The target is a cyanovirin-N domain-containing protein from Trichosporon asahii var. asahii, and the sequence used here may be a single domain of it.

Target sequence: MKYTLALFALTGALAAPSERRQQPNGGGSVIPSTIRLEGTNLCVHAHQFISEVVDSVNLQMCQVTVEDNDKNGAPNAPDQGWISTEQGTEQASYPGWCLGVTGNGQAAIAQCGVESDEIRSSDIVFNGQNLCMAGTRECFAVRQYDDTAGNLFLTDDTGIFANFVFPYLVK

The site is a surface of strands bordered by loops. It offers the aromatic rings of Y145 and F153, the positive charge of R143, and polar groups on N104, Q106 and N151, with acidic E52 and E118 in the loops.

The starting design is a 67-residue minibinder: MKIEMPVGDGVVEVDVPDDASAEEALDIADEMFEDFLEENPEYKEAGYKIISAFYDPKKKVWYAKVR

Modelled complex:
Amino acid sequence: MKYTLALFALTGALAAPSERRQQPNGGGSVIPSTIRLEGTNLCVHAHQFISEVVDSVNLQMCQVTVEDNDKNGAPNAPDQGWISTEQGTEQASYPGWCLGVTGNGQAAIAQCGVESDEIRSSDIVFNGQNLCMAGTRECFAVRQYDDTAGNLFLTDDTGIFANFVFPYLVK
Amino acid sequence: MKIEMPVGDGVVEVDVPDDASAEEALDIADEMFEDFLEENPEYKEAGYKIISAFYDPKKKVWYAKVR
């Protein structure tokens, strides 16, 4: 038995997160859902795009209850509705715009699949309950300020990865 | 790059390294706000807190909100 296998097993514990993408069932359409920080009433919130300011993403009080979101999703909460697609986590009210991350790790709105000097990635995916940059071991952590607000930042420290609730909803 | 924090009629600013991560910038903002509260006890007594911070990568500026 060679120690190479043992070293691989140790590095295997550091393997990249298992990514998941939700796909529409042929019999229905995926509807938007909130992405909620587990144990809170804070939802991933896209601030309205302003032409001279890159829109930011943070945590704000959820605009729909958990019960309503589980039944009907968030089709009329334009800032808090998200759909998982092959391109990433798409904002429901702005087709073609995805949850992304800036070069310094701030959550942001980005054009899906479009290269930008300001955006490190527009392909943010779930790995379990963690919201991660695709193909990496980097996932969002949360700086929660109080019960009404928080910030998202990308980190490689697995001990502080935030857990989110993002139900798959089909009608 | 800078962190700007509008408070009352003014703006508190501090420089951060151009290569600071979002986590580092948020830590600096927390420290800056704690220093502000020590120097301005009326805001501390009123219970003011940072409630958000966001980064504009085109202007290379952080904006922090306080309430």

Its first helix lies against target N104, G105, Q106, R143 and F153, with binder D27 and D30 forming salt bridges to R143. Its third strand meets target Y145 and N151, and the loop that follows reaches V54 and E118. All structures and outcomes here are model-based predictions, and none has been tested experimentally.

Substitutions are always in the binder. Each variant is made from, and compared with, the best design so far, called the parent sequence.

## Variant 1: L26F/F54V

Binder L26, in the first helix, rests against target R143 and F153 and hydrogen-bonds to R143 through its backbone. Binder F54, in the third strand, lies against target S56. Together, L26F/F54V is predicted to hurt binding. The variant has no reliable placement on the target, so its contacts are unknown. A ring at 26 may crowd the site, or valine at 54 may cover too little surface, but the pair cannot be separated.

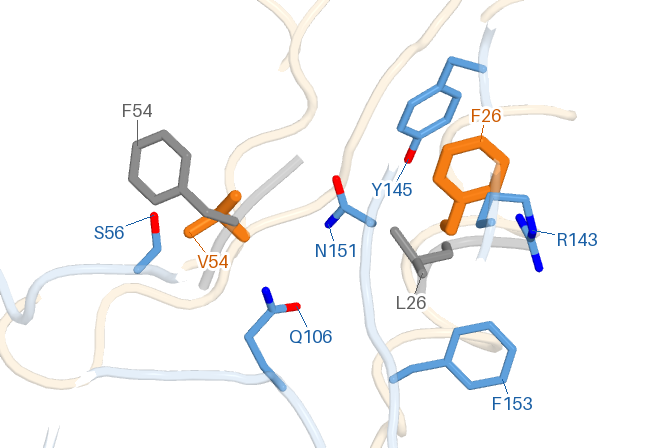
L26F/F54V laid onto the parent's pose near target S56, R143 and F153, with old side chains in gray, new ones in orange and target residues in blue. Dashes in these pictures mark polar contacts in a single prediction; the discussion ignores those that don't recur across predictions.

## Variant 2: A22L/P57E

Binder A22 makes a backbone-to-backbone hydrogen bond with target N104 and sits against G105 and Q106. Binder P57, in a loop, touches target V54 and E118. The A22L/P57E variant is predicted to bind less strongly. Its position on the target is uncertain. Glutamate at 57 could be repelled by E118, and leucine's branched end could fit poorly at 22, though neither is tested alone.

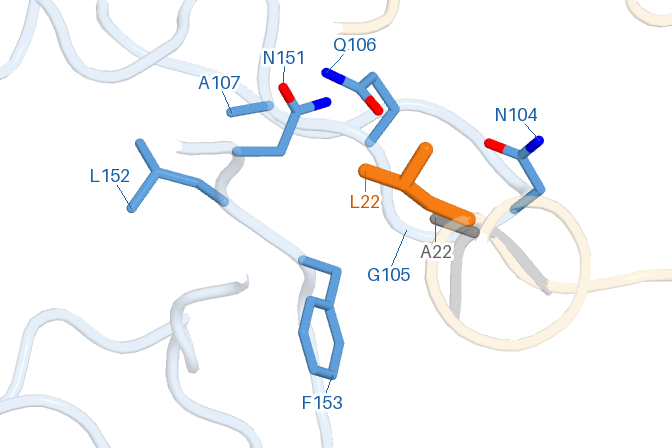
A22L laid onto the parent's pose, beside target N104, G105, Q106 and F153.

## Variant 3: L26I/W62F

Binder L26 contacts target R143 and F153, while W62, in the fourth strand, leans on target Q106. Introducing L26I/W62F is expected to raise binding, and this becomes the parent sequence.

I26 keeps R143 and F153 and adds N151, although the backbone bond to R143 disappears. The smaller F62 only grazes Q106 and N151, and binder A53 loses its backbone hydrogen bond to N151. A better nonpolar fit may outweigh those losses, but the gain belongs to the pair.

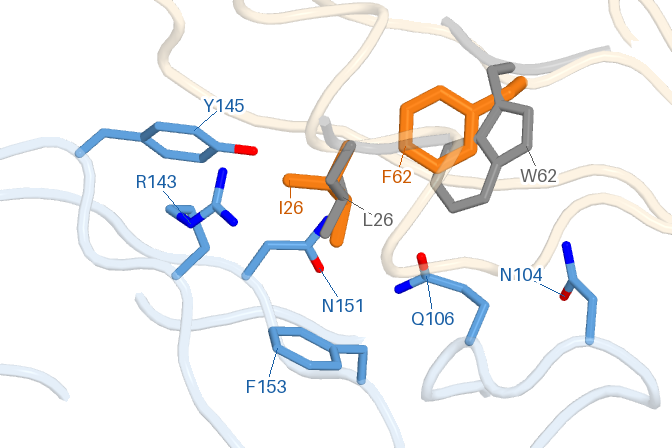
L26I/W62F with target Q106, R143, N151 and F153.

## Variant 4: F54R

Binder F54 lies against target S56 in the starting design. Replacing it with arginine is predicted to hurt binding badly, and no dependable complex emerges. A flat, nonpolar ring has given way to a flexible, charged chain. The ring may be needed to cover the target or to support the binder's own fold.

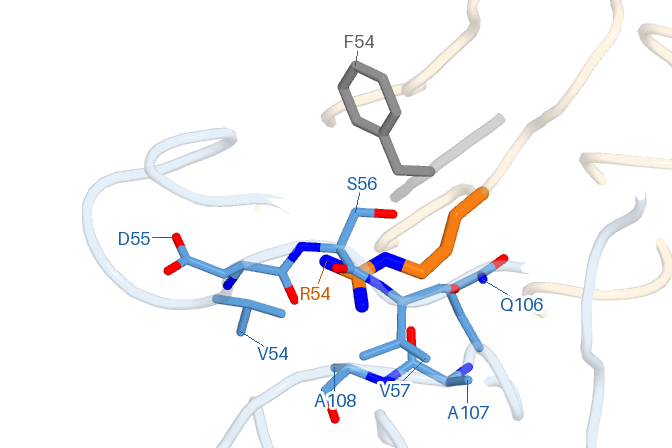
F54R laid onto the parent's pose, near target V54, D55, S56 and Q106.

## Variant 5: A20G/I51L

Binder A20, in the loop before the first helix, brushes target N104. Binder I51, in the third strand, makes only light contact with target Q60 and A149. The A20G/I51L variant is predicted to bind far less strongly, and it has no clear docking position. Such faint contacts do not explain the drop. Glycine loosens a backbone and leucine favors strands less than isoleucine does, so the cost may lie in the binder's shape.

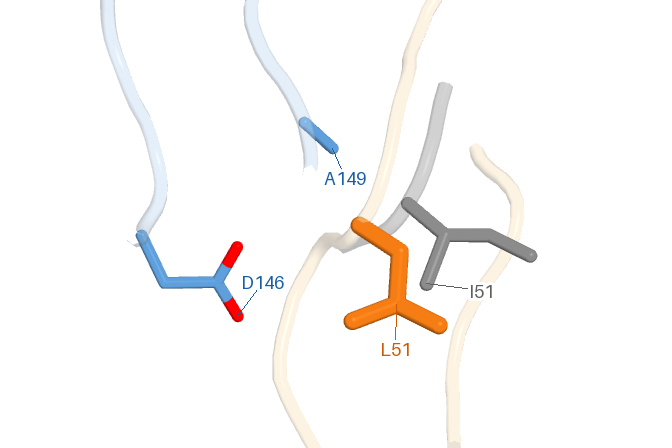
I51L with target D146 and A149.

## Variant 6: I26E

Binder I26 sits against target R143, N151 and F153. Introducing I26E is expected to lower binding sharply, and the variant cannot be placed with confidence. Glutamate might seem a natural partner for R143, but the result suggests that this spot needs nonpolar cover. Burying a carboxylate beside F153 would strip away its water at considerable cost.

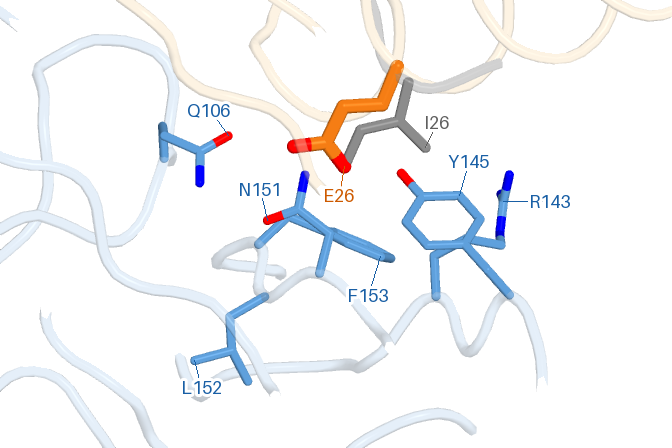
I26E laid onto the parent's pose, among target R143, Y145, N151 and F153.

## Variant 7: I26D/F62L

Binder I26 again starts against target R143, N151 and F153, with F62 just skimming Q106 and N151. The I26D/F62L pair is predicted to do great harm to binding, leaving no trustworthy view of the interface. Aspartate plausibly shares glutamate's problem and is shorter as well. The effect of losing the ring at 62 is unresolved.

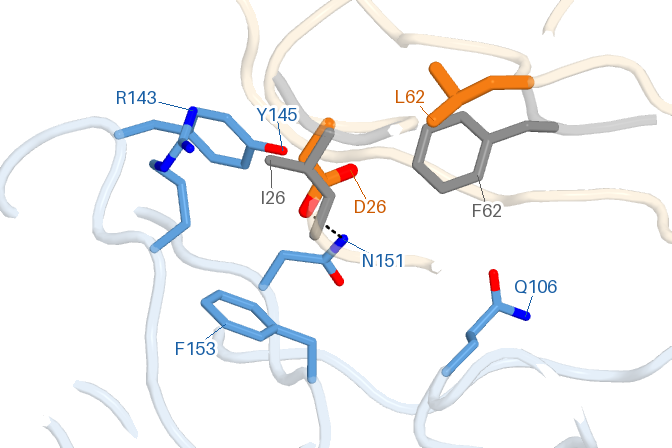
I26D/F62L with target Q106, R143, N151 and F153.

## Variant 8: A53V

Binder A53, in the third strand, is only lightly in touch with target N58, Y145 and N151. The A53V variant is predicted to bind much more strongly, and it becomes the parent sequence, retaining L26I/W62F.

V53 restores the backbone hydrogen bond to N151, and binder I51 settles against target A149. Valine branches at its first side-chain carbon, which favors an extended backbone. It likely steadies the strand in a shape that suits the target.

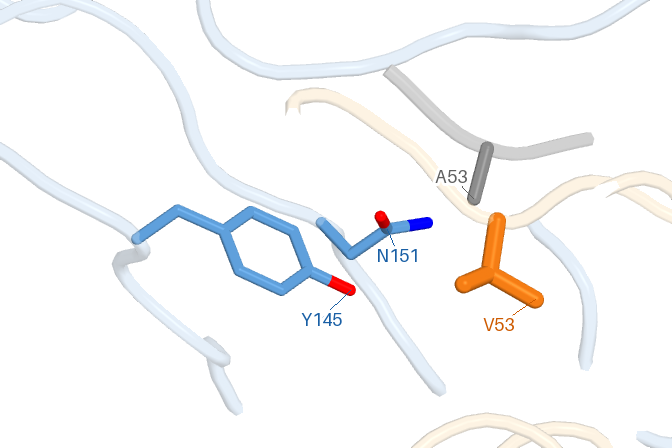
A53V with target Y145 and N151.

## Variant 9: P57I

Binder P57 rests against target E118. Introducing P57I is expected to leave binding essentially intact. Isoleucine makes the same contact, suggesting that proline's rigid ring is not essential here and that extra nonpolar bulk adds little. The parent keeps P57.

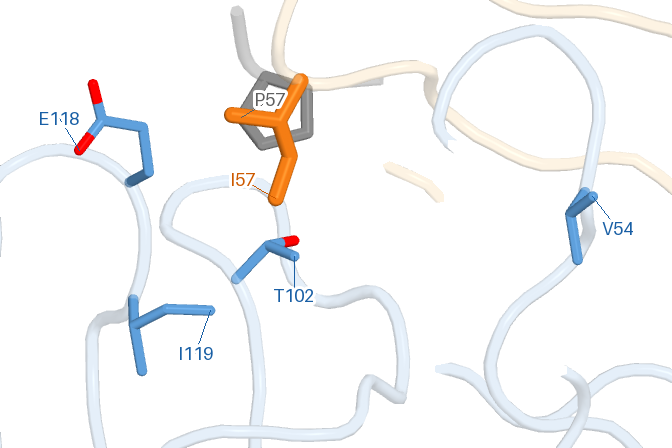
P57I with target V54, T102, E118 and I119.

## Variant 10: I26Q/K65Q

Binder I26 covers target R143, N151 and F153, whereas K65, in the fourth strand, has no lasting contact with the target. I26Q/K65Q is predicted to weaken binding severely.

Q26 stays against R143 but trades N151 and F153 for Y145, to which it hydrogen-bonds. Q65 remains out of contact. The binder shifts: its Y55 gains target T102, while its A22, K49 and I51 lose G105, D146 and A149, respectively. Position 26 is the likelier cause, hinting that even a neutral polar group fits poorly, though K65Q could affect the fold.

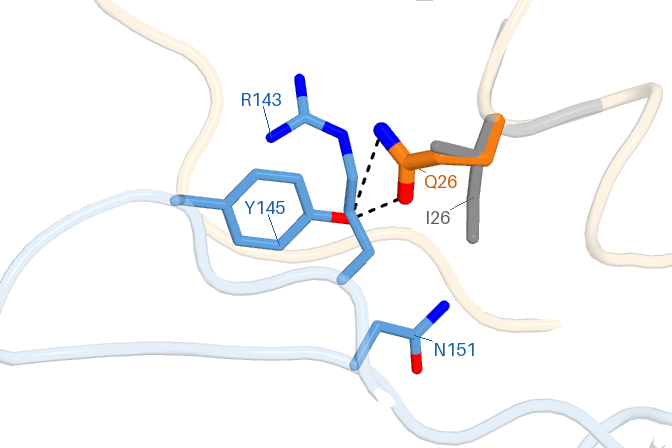
I26Q with the parent binder laid onto the new pose, beside target R143, Y145 and N151.

## Variant 11: I26T/P57N

Binder I26 touches target R143, N151 and F153, and binder P57 touches target E118. The I26T/P57N variant is expected to bind less strongly. T26 holds R143 and F153 but loses N151, while N57 keeps the E118 contact and adds a hydrogen bond to it. Threonine is branched like isoleucine but smaller and more polar, so it may fill the space less well. Neither substitution is isolated.

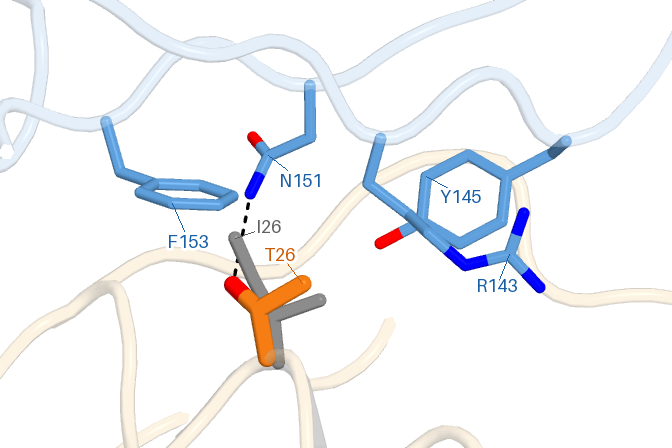
I26T with target R143, Y145, N151 and F153.

## Variant 12: A22M

Binder A22 bonds to the backbone of target N104 and lies against G105 and Q106. Introducing A22M is expected to raise binding, and it joins L26I/A53V/W62F in the parent sequence.

M22 preserves those contacts and also reaches F153. Its unbranched, flexible chain can presumably bend toward the ring without disturbing the backbone bond. Leucine may lack that adaptability, although it appears only alongside P57E.

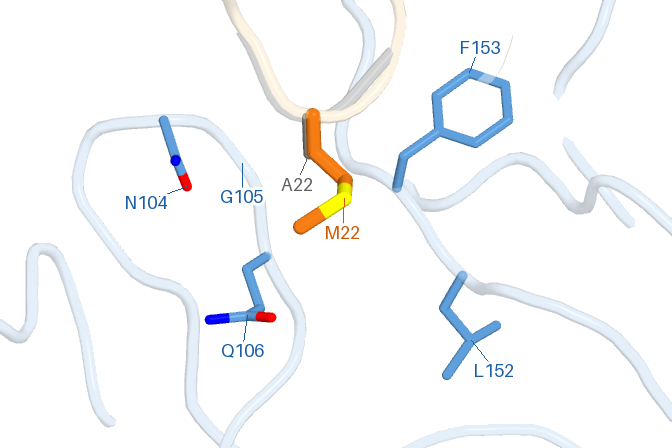
A22M with target N104, G105, Q106 and F153.

## Variant 13: E23L/F62I

Binder E23, in the first helix, lies against target F153, and F62 now just brushes target N104. Combining E23L/F62I is predicted to hurt binding greatly.

L23 still meets F153, while I62 has no persistent target contact. Binder F54 and Y55 gain target V53 and N104, respectively, but binder I51 loses A149. These changes do not readily account for so large a drop. The ring at 62 may brace the binder's sheet, or the helix may need a polar residue at 23.

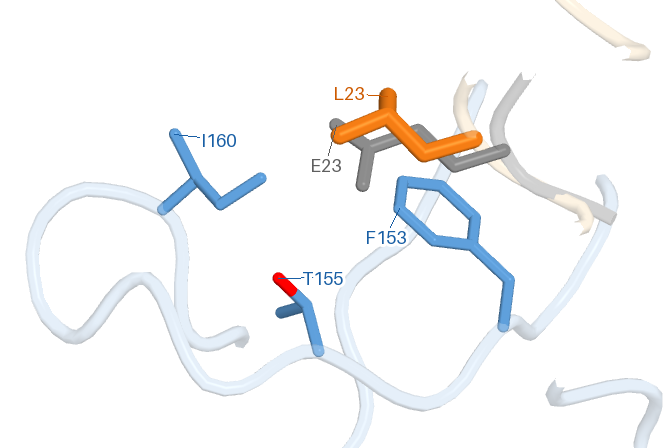
E23L with target F153, T155 and I160.

## Variant 14: K58E

Binder K58, in the loop after the third strand, forms a salt bridge with target E52. The K58E variant is predicted to bind about as strongly. E58 has no stable contact with the target, so the bridge seems dispensable, perhaps because water competes well for charges on a loop. The parent keeps K58.

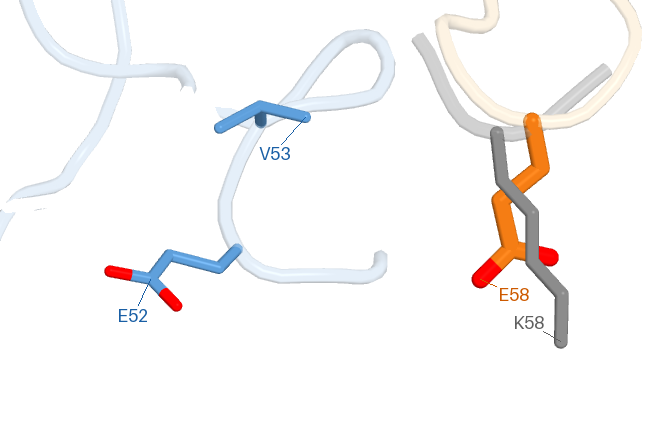
K58E with target E52 and V53.

## Variant 15: V53Y

Binder V53 hydrogen-bonds through its backbone to target N151. Introducing V53Y is expected to lower binding drastically, and the variant finds no convincing position on the target. Tyrosine also favors strands, so size is the likelier problem. The space beside Y145 and N151 appears to accept valine but not a large ring.

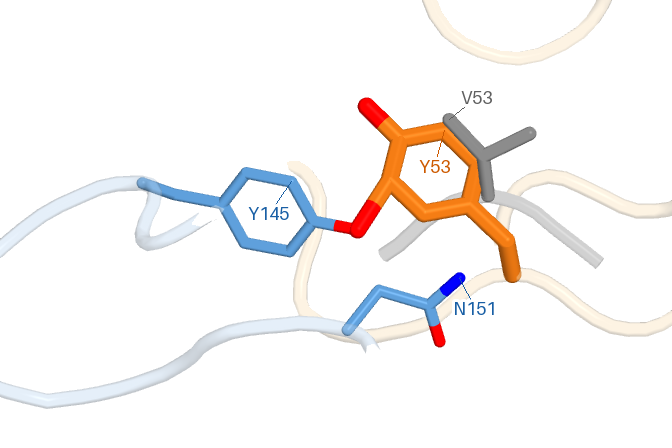
V53Y with target Y145 and N151.

## Variant 16: S52D

Binder S52, in the third strand, sits at the fringe of target N58, Y145 and N151. Changing it to aspartate makes no appreciable difference to predicted binding. D52 hydrogen-bonds to N58 and N151, but those bonds may only repay the cost of drawing a carboxylate out of water. The parent keeps S52.

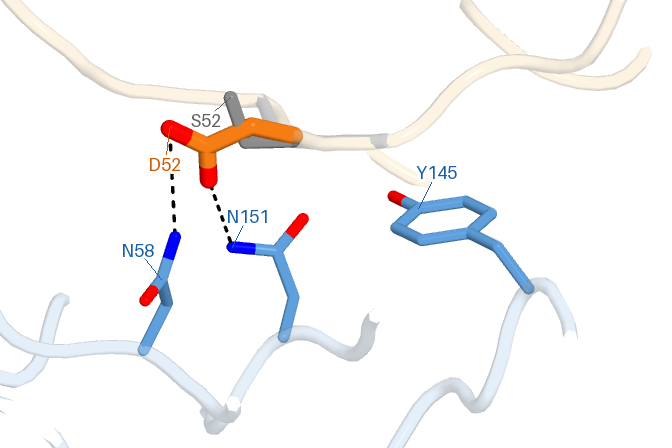
S52D with target N58, Y145 and N151.

## Variant 17: I26E

Binder I26 still contacts target R143, N151 and F153, now in a parent carrying A22M and A53V. This I26E variant is predicted to bind less strongly, though the drop is smaller than in variant 6.

E26 lies against R143, Y145 and F153 and hydrogen-bonds to Y145 and N151, with no salt bridge to R143. Binder V53 gains contact and a backbone hydrogen bond with Y145. However, binder I51 loses A149, and binder E23 approaches the like charge of target D157. The added bonds apparently cannot make up for burying a charge and disturbing the neighboring contacts.

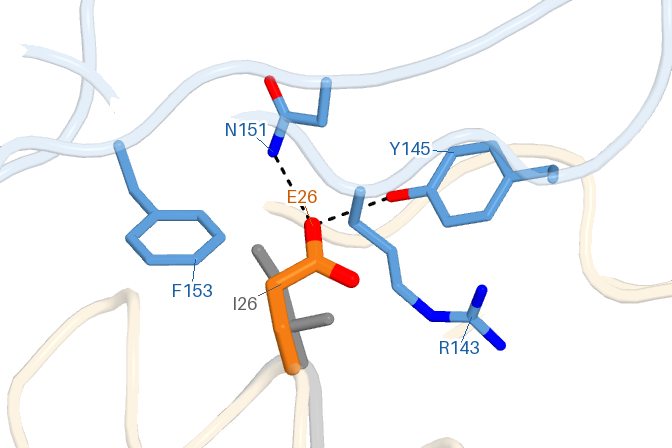
I26E with target R143, Y145, N151 and F153.

## The final design

The best design overall is variant 12, which carries A22M/L26I/A53V/W62F. Its interface is modelled with confidence, and it is predicted to bind far better than the start.

Final sequence: MKIEMPVGDGVVEVDVPDDASMEEAIDIADEMFEDFLEENPEYKEAGYKIISVFYDPKKKVFYAKVR

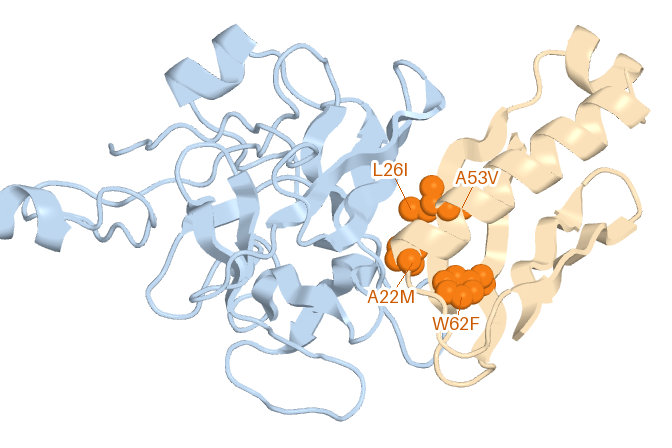
The final complex, with the target in pale blue, the binder in pale orange and the side chains that differ from the start as orange spheres.

## What the target wants

The predictions favor a helix that brings nonpolar side chains to target F153. Methionine suits binder position 22, reaching the ring while its backbone bonds to N104. Isoleucine suits position 26, against R143, N151 and F153. Binder E23 also touches F153, and D30 supplies a salt bridge to R143, though it is never varied.

Along the third strand, the predictions favor a compact, branched residue at 53, with valine holding its backbone to target N151. Binder K49, I50 and I51 meet target D146, Y145 and A149, respectively, and Y55 makes a backbone hydrogen bond to Q106. Phenylalanine is worth keeping at 54 and 62, although the evidence at 62 comes only from paired substitutions. Positions 52, 57 and 58 each tolerate the single substitution tried.

The predictions disfavor glutamate at 26, and probably other polar residues there, as well as a large ring at 53 and arginine at 54. Extra hydrogen bonds do not by themselves improve predicted binding, which seems to depend more on close nonpolar fit and a well-positioned strand.